The target, a bacterial HTH hxlR-type domain-containing protein: MREDMPDYCTIEAAMEVVGGKWKMAIINHLFDGTLRFGELCRAMPSITQRMLTRQLRELEADGLIRRTVYAEVPPKVEYDLTELGATLRPVAGLLESWGERYRAGIIPADSTS

The starting design, an 82-residue minibinder: PPLPPVRSERDYREHKRRLKEEGGPEDSAPFVGLYLAYAYQRADRGRDDAAREALERAIAAAERNGLDPEEVDSWRDVLEEL

Co-folded model of the target and the binder:
Amino acid sequence: MREDMPDYCTIEAAMEVVGGKWKMAIINHLFDGTLRFGELCRAMPSITQRMLTRQLRELEADGLIRRTVYAEVPPKVEYDLTELGATLRPVAGLLESWGERYRAGIIPADSTS
Amino acid sequence: PPLPPVRSERDYREHKRRLKEEGGPEDSAPFVGLYLAYAYQRADRGRDDAAREALERAIAAAERNGLDPEEVDSWRDVLEEL
Repeated sequence: MREDMPDYCTIEAAMEVVGGKWKMAIINHLFDGTLRFGELCRAMPSITQRMLTRQLRELEADGLIRRTVYAEVPPKVEYDLTELGATLRPVAGLLESWGERYRAGIIPADSTS
Repeated sequence: PPLPPVRSERDYREHKRRLKEEGGPEDSAPFVGLYLAYAYQRADRGRDDAAREALERAIAAAERNGLDPEEVDSWRDVLEEL
């Protein structure tokens, strides 16, 4: 039951969790599987290591990604999406599509069909 | 073989004891994984002082043993956030 909660309140709640420059991009790279920290750095060369570390900790705290430590020699630390994080795939797809159109300054020719 | 999970301080002490019995110094490569796992376990429990100490040990041991510098730098960033 949604009484006096306008739709912009639910968008605001979503942005509290996945907003900012980097979080949806990190999530997008993890849809294809588990990555190590260095692999994320190479996938996102414009983010600094310090910022990536902070973003990963925030995403983990919000339950969207999981950090796994394998205590082997050498140790391995991996990141993957939780079940909740994986539910963002359609959202990431729409954002990616919109961003491409915005950057290109075009709307698809058949968007009225 | 991989160490069992570190779920508590008791697990950490037991795993540490086992590694010491195998004769390696506490700054050798097998201890890096132990210190790292313990650090994250303590941080997850809000025990930041213990997490910081364990992470410092993991970083020092990893650098001594020449482990992946990108990974070690990321642990240093975590340390600064604790």

The site had two parts. The target's helices offered Phe37, Thr53 and several arginines, including Arg50, Arg54 and Arg57, to the binder's acidic helix 4. Its strands and an adjoining loop presented Arg67 and a largely nonpolar surface of Val69, Ala71, Val73, Pro74 and Pro75, met mainly by the binder's helix 2 and loops. All structures and binding effects described here were computed, not measured.

The first mutant, Q41N with D77E, probably impaired binding. The binder's Gln41 had made no lasting contact, while its Asp77 had rested against target Arg50 and Thr53, hydrogen-bonding to the threonine. Glutamate's extra length may have spoiled that fit, but the mutant could not be placed reliably on the target, and the starting design was retained.

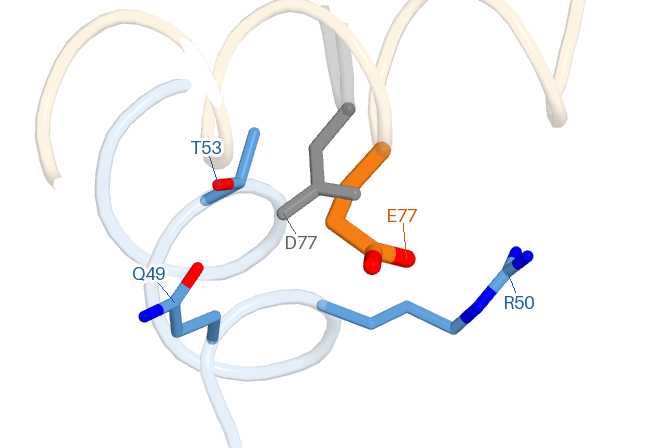
D77E near target Gln49, Arg50 and Thr53, with the old side chain gray, the new one orange and target residues blue. Dashes in these pictures mark polar contacts in a single prediction; the description keeps to bonds found in a majority of the models.

Incorporating E21R and D77F was predicted to boost affinity greatly. Position 21, in helix 1, had no steady target contact in either form. Phe77 gave up the hydrogen bond but lay against target Gln49 as well as Arg50 and Thr53. A broad ring covering the carbon-rich parts of these polar side chains is the likelier explanation, although the edits were not separated. Both were carried forward.

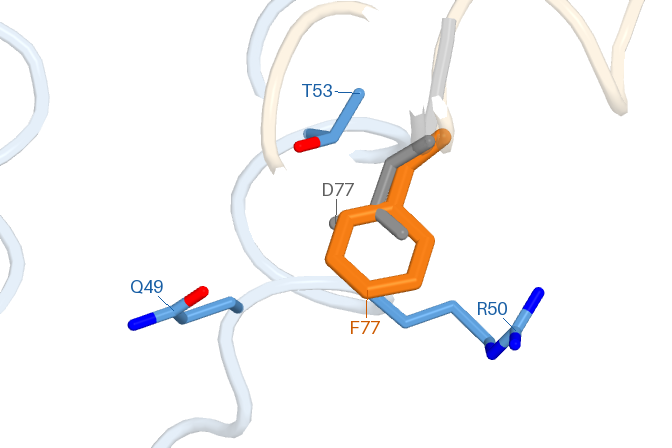
D77F beside target Gln49, Arg50 and Thr53.

With V32I and L36V, the binder was expected to hold the target far more loosely than the best design so far. Both helix 2 residues had touched target Pro75, and Leu36 had also reached target Val69. No dependable pose emerged, so a need for precise side-chain shape here is only an inference.

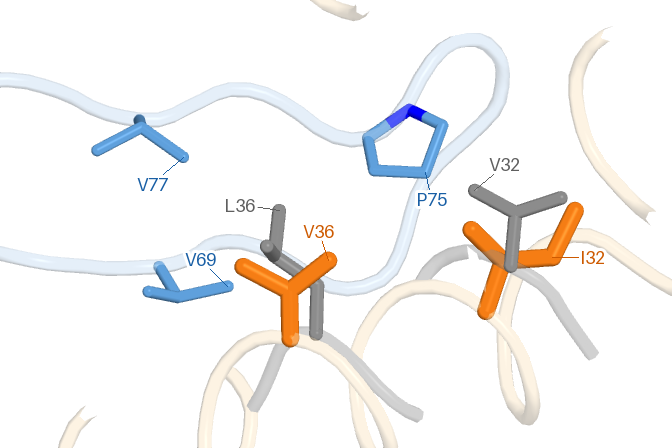
L36V and V32I with target Val69, Pro75 and Val77.

A helix 3 edit, L55F, strengthened predicted binding and was kept. Neither leucine nor phenylalanine made steady contact with the target, so the contacts do not explain the gain. Better packing within the binder is one possibility.

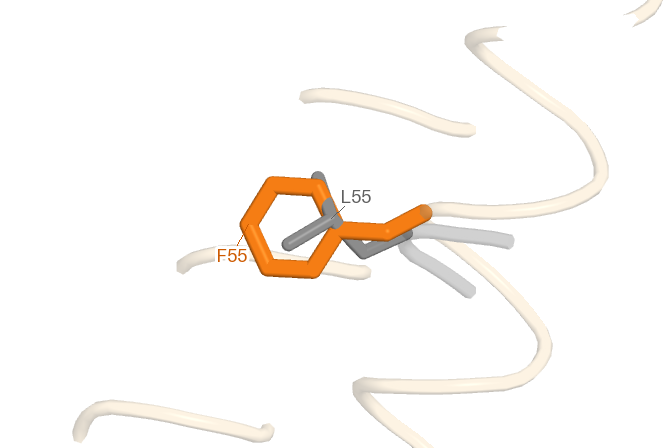
L55F, with no target residue close enough to be drawn.

Applied to this binder, L67F was predicted to be roughly neutral and was not kept. Either side chain at this loop position leaned on target Pro74 and Pro75, suggesting that leucine already covered them adequately.

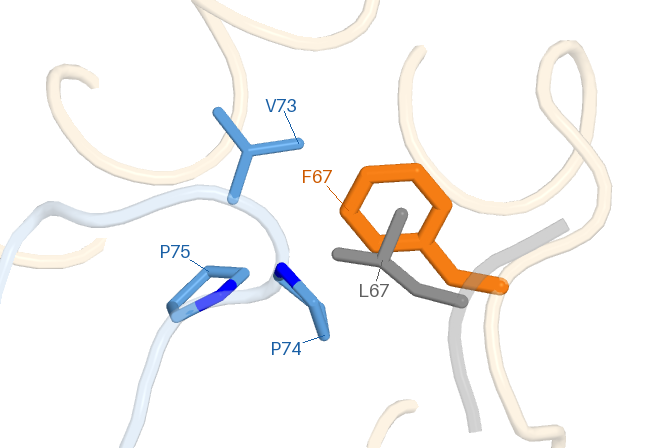
L67F beside target Val73, Pro74 and Pro75.

A37S with E71L probably impaired binding severely. Ser37 in helix 2 met target Val69 more fully than alanine had, but Leu71 in helix 4 traded a salt bridge with target Arg36 for a glancing touch on Pro75. The binder's Leu3 also lost its backbone hydrogen bond and packing with target Ala71, and its Leu67 left Pro75. Leucine may suit the arginine's surroundings poorly, though either edit could be responsible.

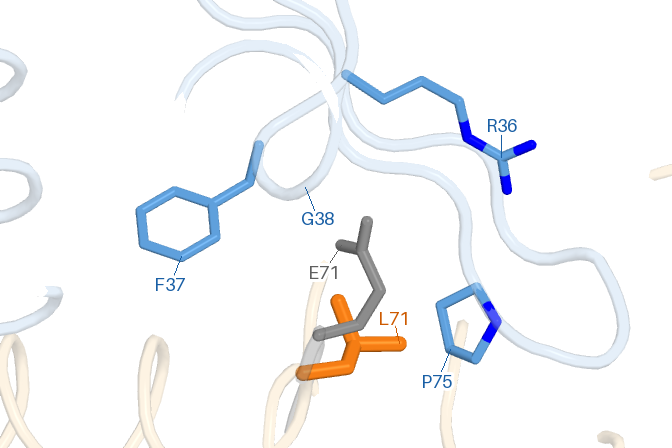
E71L among target Arg36, Phe37, Gly38 and Pro75.

Introducing P30F, V32L and E80Q sharply reduced computed affinity. Phe30 and Leu32 still met target Val73 and Pro75, respectively, while Gln80 replaced a salt bridge to target Arg50 with a hydrogen bond. Despite new contacts elsewhere, binder Leu36 came away from target Val69 and Pro75, and binder Leu3 lost its backbone bond. Added bulk on helix 2 may have disturbed its seating.

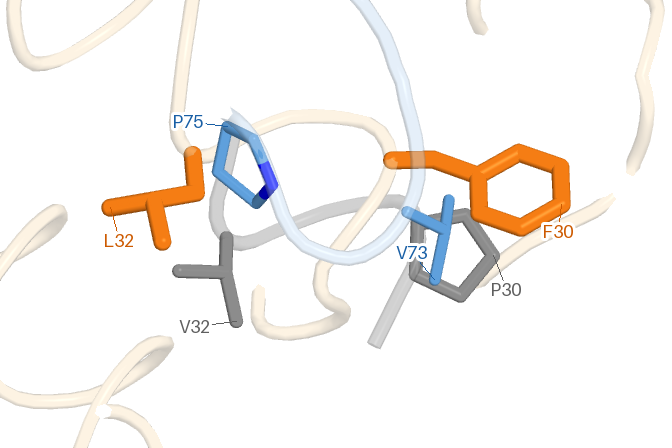
V32L and P30F with target Val73 and Pro75.

Once L3A and V32A were made, the modelled binder bound more loosely. Ala3 still touched target Ala71, but without the backbone hydrogen bond. Ala32 only grazed target Pro75, and binder Leu36 lost that proline too. A backbone bond uses no side-chain atoms, so its loss suggests that trimming these residues shifted the chain.

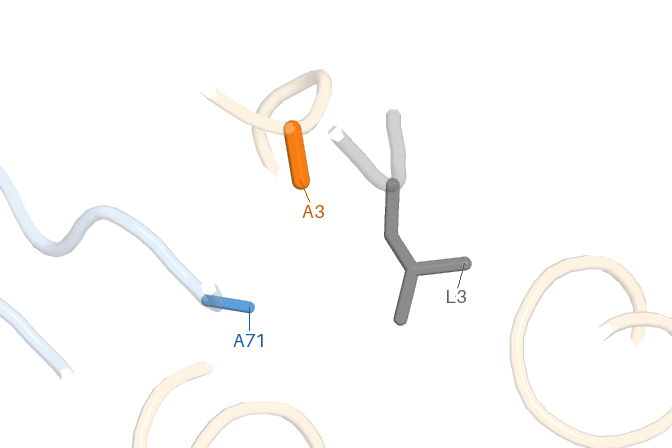
L3A next to target Ala71.

Three helix 4 edits, E70A, F77L and V78E, together weakened predicted binding. Ala70 gave up a salt bridge with target Arg42, while Leu77 kept the same partners as phenylalanine. Where valine had rested against target Arg57, Glu78 formed a salt bridge and a backbone hydrogen bond, and it also touched target Thr53. The new polar contacts apparently did not repay what was removed.

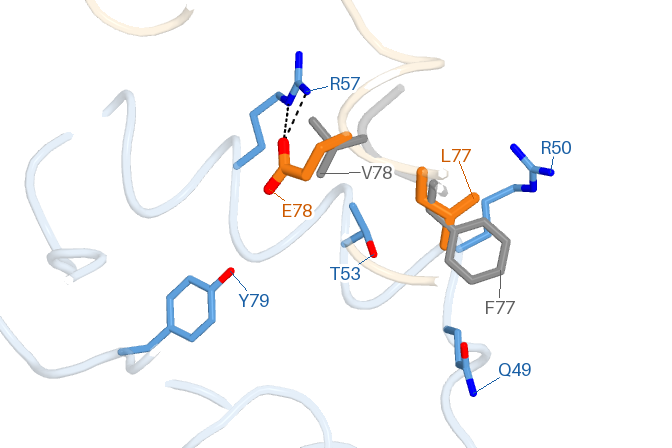
F77L and V78E with target Gln49, Arg50, Thr53, Arg57 and Tyr79.

On its own, D44E was predicted to be detrimental. Both acids at this helix 2 position paired with target Arg67 while lying near the like-charged target Glu60, and binder Val78 gained a contact with target Thr53. These contacts do not explain the loss, though the shorter aspartate may balance attraction and repulsion better.

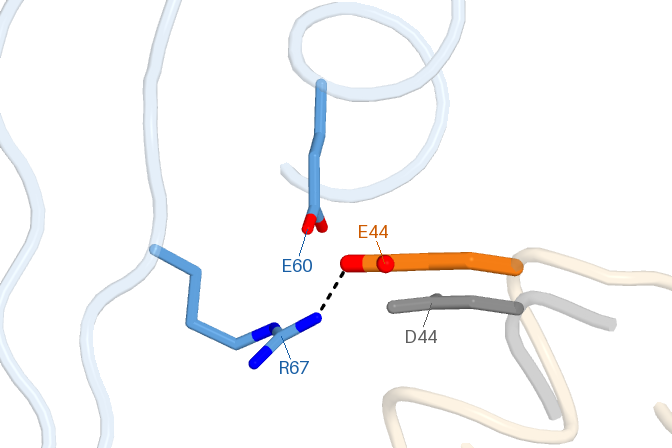
D44E near target Glu60 and Arg67.

A37W with Y40D probably did great harm to binding. Trp37 settled against target Val69, but the Tyr40 ring that had covered target Arg67 and Val69 was gone. Asp40 took over the Arg67 salt bridge from binder Asp44 and brought another negative charge near target Glu60, while binder Leu3 lost its backbone bond. The mutant seems to have paid in repulsion for a salt bridge the binder already had.

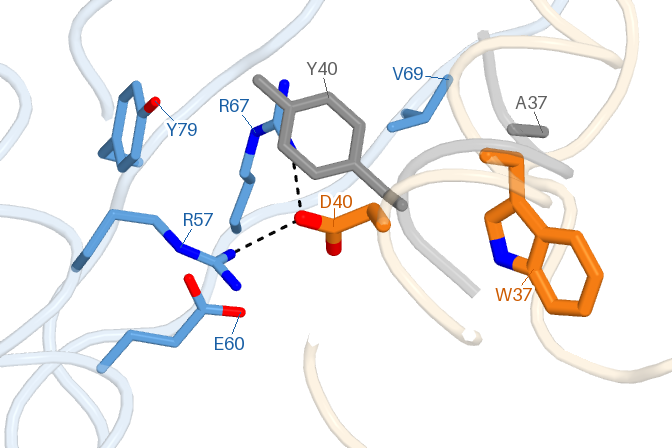
Y40D and A37W with target Arg57, Glu60, Arg67, Val69 and Tyr79.

Incorporating V32L and F77S was predicted to reduce affinity greatly. Leu32 stayed on target Pro75, but Ser77 reached only target Thr53, leaving Gln49 and Arg50. This fits a preference for a large side chain at binder position 77, although V32L had also appeared in an earlier steep loss and may share the blame.

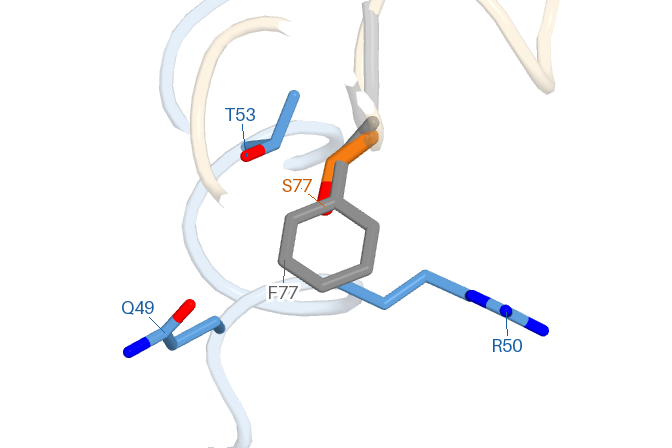
F77S beside target Gln49, Arg50 and Thr53.

With E80R in place, the binder was expected to bind more loosely. Its Glu80 had formed a salt bridge with target Arg50, whereas Arg80 found no stable partner. Binder Glu81 picked up Arg50, but this apparently did not make up for reversing a charge beside an arginine-rich surface.

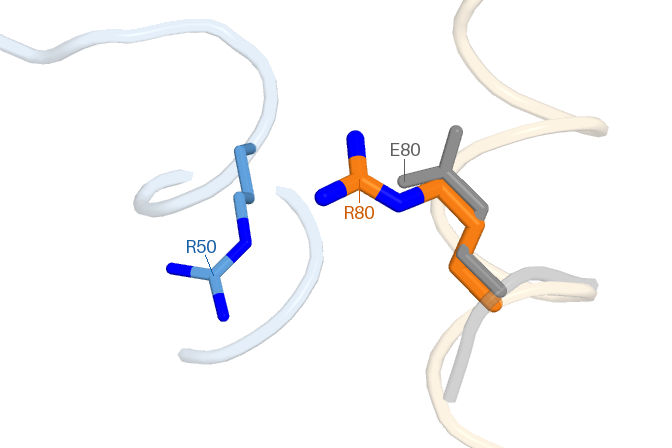
E80R near target Arg50.

A combination of loop and helix 4 edits, E26P, E70V and E81D, strengthened predicted binding, and all were carried forward. Position 26 remained without a steady target contact, though proline may stiffen its loop. Val70 exchanged the salt bridge with target Arg42 for nonpolar contact with target Phe37, and Asp81 preserved the bridge to target Arg54. Binder Glu71 switched from target Arg36 to a hydrogen bond with the backbone of target Gly38. Covering the Phe37 ring is a plausible source of the gain, but no mutant isolated it.

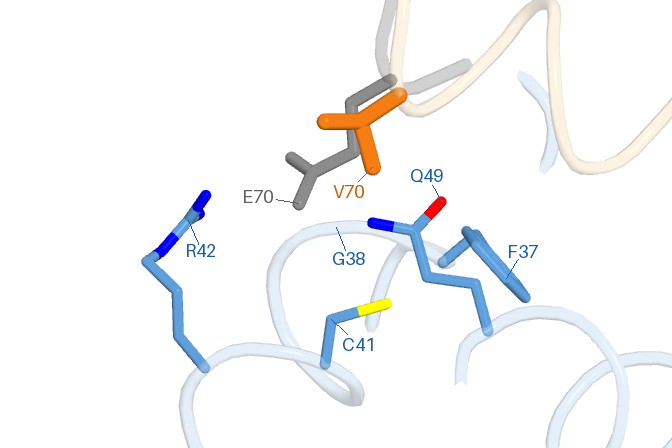
E70V among target Phe37, Gly38, Cys41, Arg42 and Gln49.

Applied to the best design so far, L34K with L67F was predicted to be detrimental. Lys34, like leucine, only brushed target Ala71, and Phe67 kept target Pro74 and Pro75. Binder Ala37 gained contact with target Val69, but binder Leu3 lost its hold on Ala71. Since L67F alone had been neutral in an earlier design, suspicion falls on the lysine.

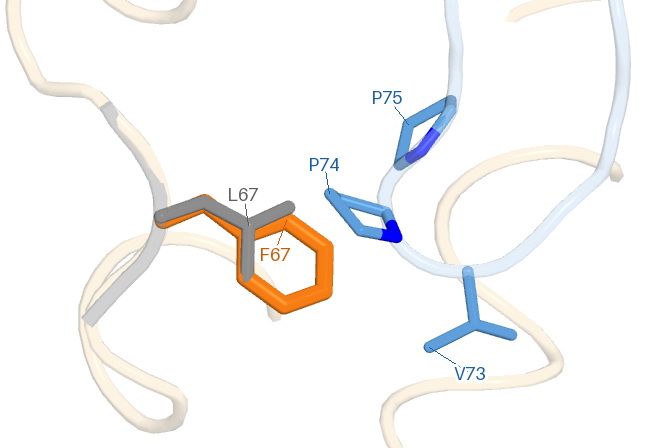
L67F with target Val73, Pro74 and Pro75.

L36S with A37V probably weakened binding a great deal. Ser36 scarcely reached target Val69 and Pro75, which leucine had spanned, while Val37 gained contact with target Val69 and Ala71. Binder Pro2 also left target Glu72. A small polar side chain likely left the nonpolar patch poorly covered, even with a larger neighbour.

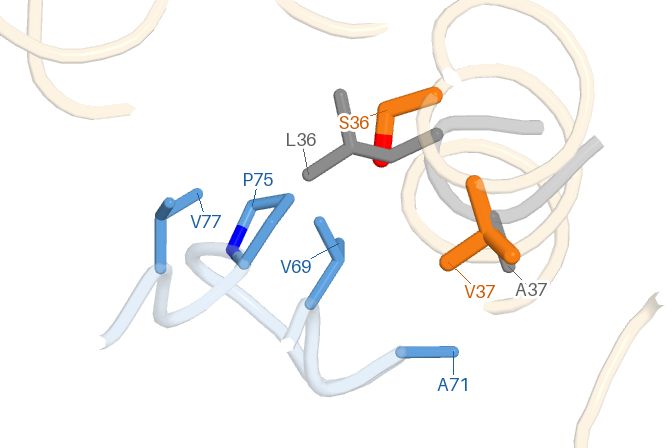
L36S and A37V with target Val69, Ala71, Pro75 and Val77.

Introducing D44L and D81M lowered computed affinity steeply. Both edits put nonpolar side chains in place of acids, which had paired with target Arg67 and Arg54, respectively. Losing those salt bridges is a reasonable explanation, but the modelled complex was too uncertain to show new contacts.

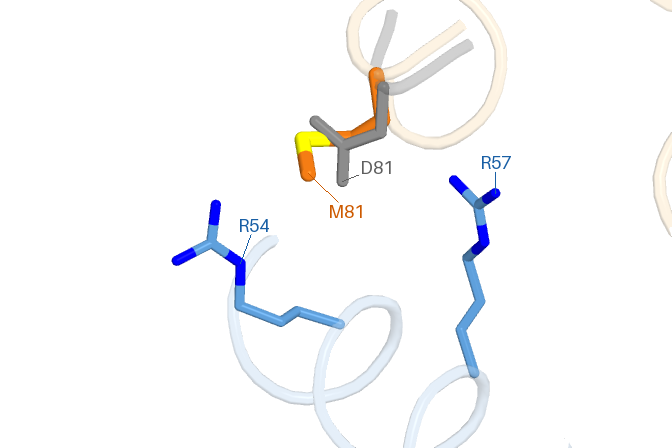
D81M near target Arg54 and Arg57.

Once P25E, D44E and L82Q were made, the binder was predicted to bind far more loosely, again without a trustworthy pose. Its loop residues Pro25 and Leu82 had made no lasting target contacts. D44E, at the position paired with target Arg67, had already been unfavorable alone, but the contacts do not explain the larger drop.

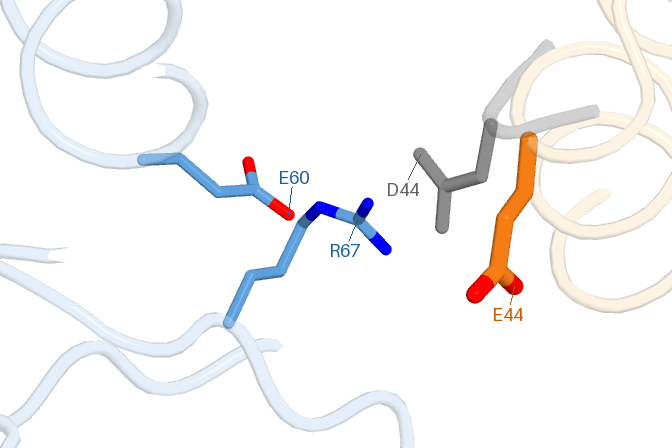
D44E near target Glu60 and Arg67, with the mutant laid onto the earlier design's pose.

Edits in helices 2 and 4, P30T and E71D, left predicted binding about as it was and were not kept. Thr30 touched target Val73 as proline had. Asp71 formed a salt bridge with target Arg36 in place of glutamate's bond to the target's Gly38 backbone, perhaps an even exchange.

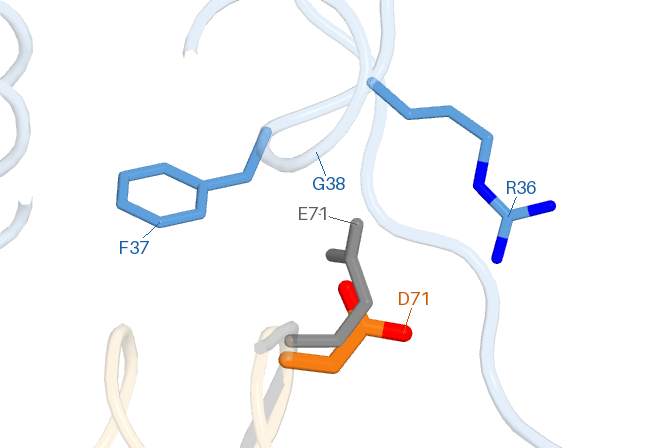
E71D beside target Arg36, Phe37 and Gly38.

The best design overall carried E21R, E26P, L55F, E70V, D77F and E81D. It had a confidently modelled interface and was predicted to bind far better than the starting design.

Its sequence: PPLPPVRSERDYREHKRRLKREGGPPDSAPFVGLYLAYAYQRADRGRDDAAREAFERAIAAAERNGLDPVEVDSWRFVLEDL

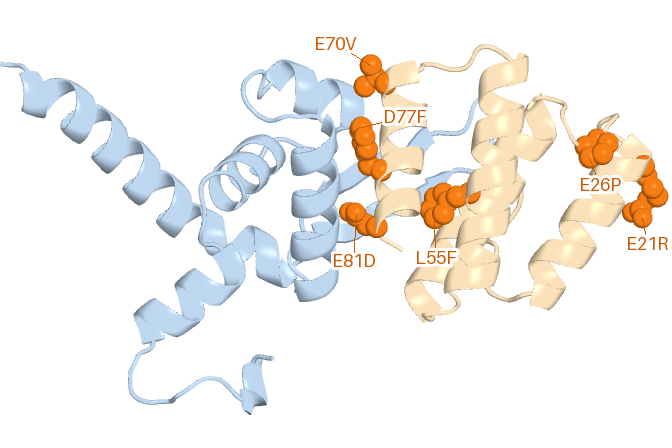
The whole final complex, with the target pale blue, the binder pale orange and side chains that differ from the start as orange spheres.

Against this target, the predictions favor fitted nonpolar contacts bordered by acids. On the target's helices, they favor a broad aromatic side chain at binder position 77, over target Gln49, Arg50 and Thr53, and possibly a compact nonpolar one at 70, against target Phe37. On the strands and loop, they favor keeping binder Val32, Leu36 and Tyr40 over target Pro75, Val69 and Arg67, along with the backbone bond from binder Leu3 to target Ala71. Acids suit binder positions 44, 80 and 81, facing target Arg67, Arg50 and Arg54, with aspartate preferred at 44. Binder position 71 appeared to accept either acid, and 30 and 67 allowed some variation.

The predictions argue against resizing binder residues 32 and 36, shrinking 77, putting another acid near target Glu60, or neutralizing or reversing the acids at 44, 71, 80 and 81. Of these preferences, those at 44 and 80 rest on single edits, while most of the others are inferred from edits made together.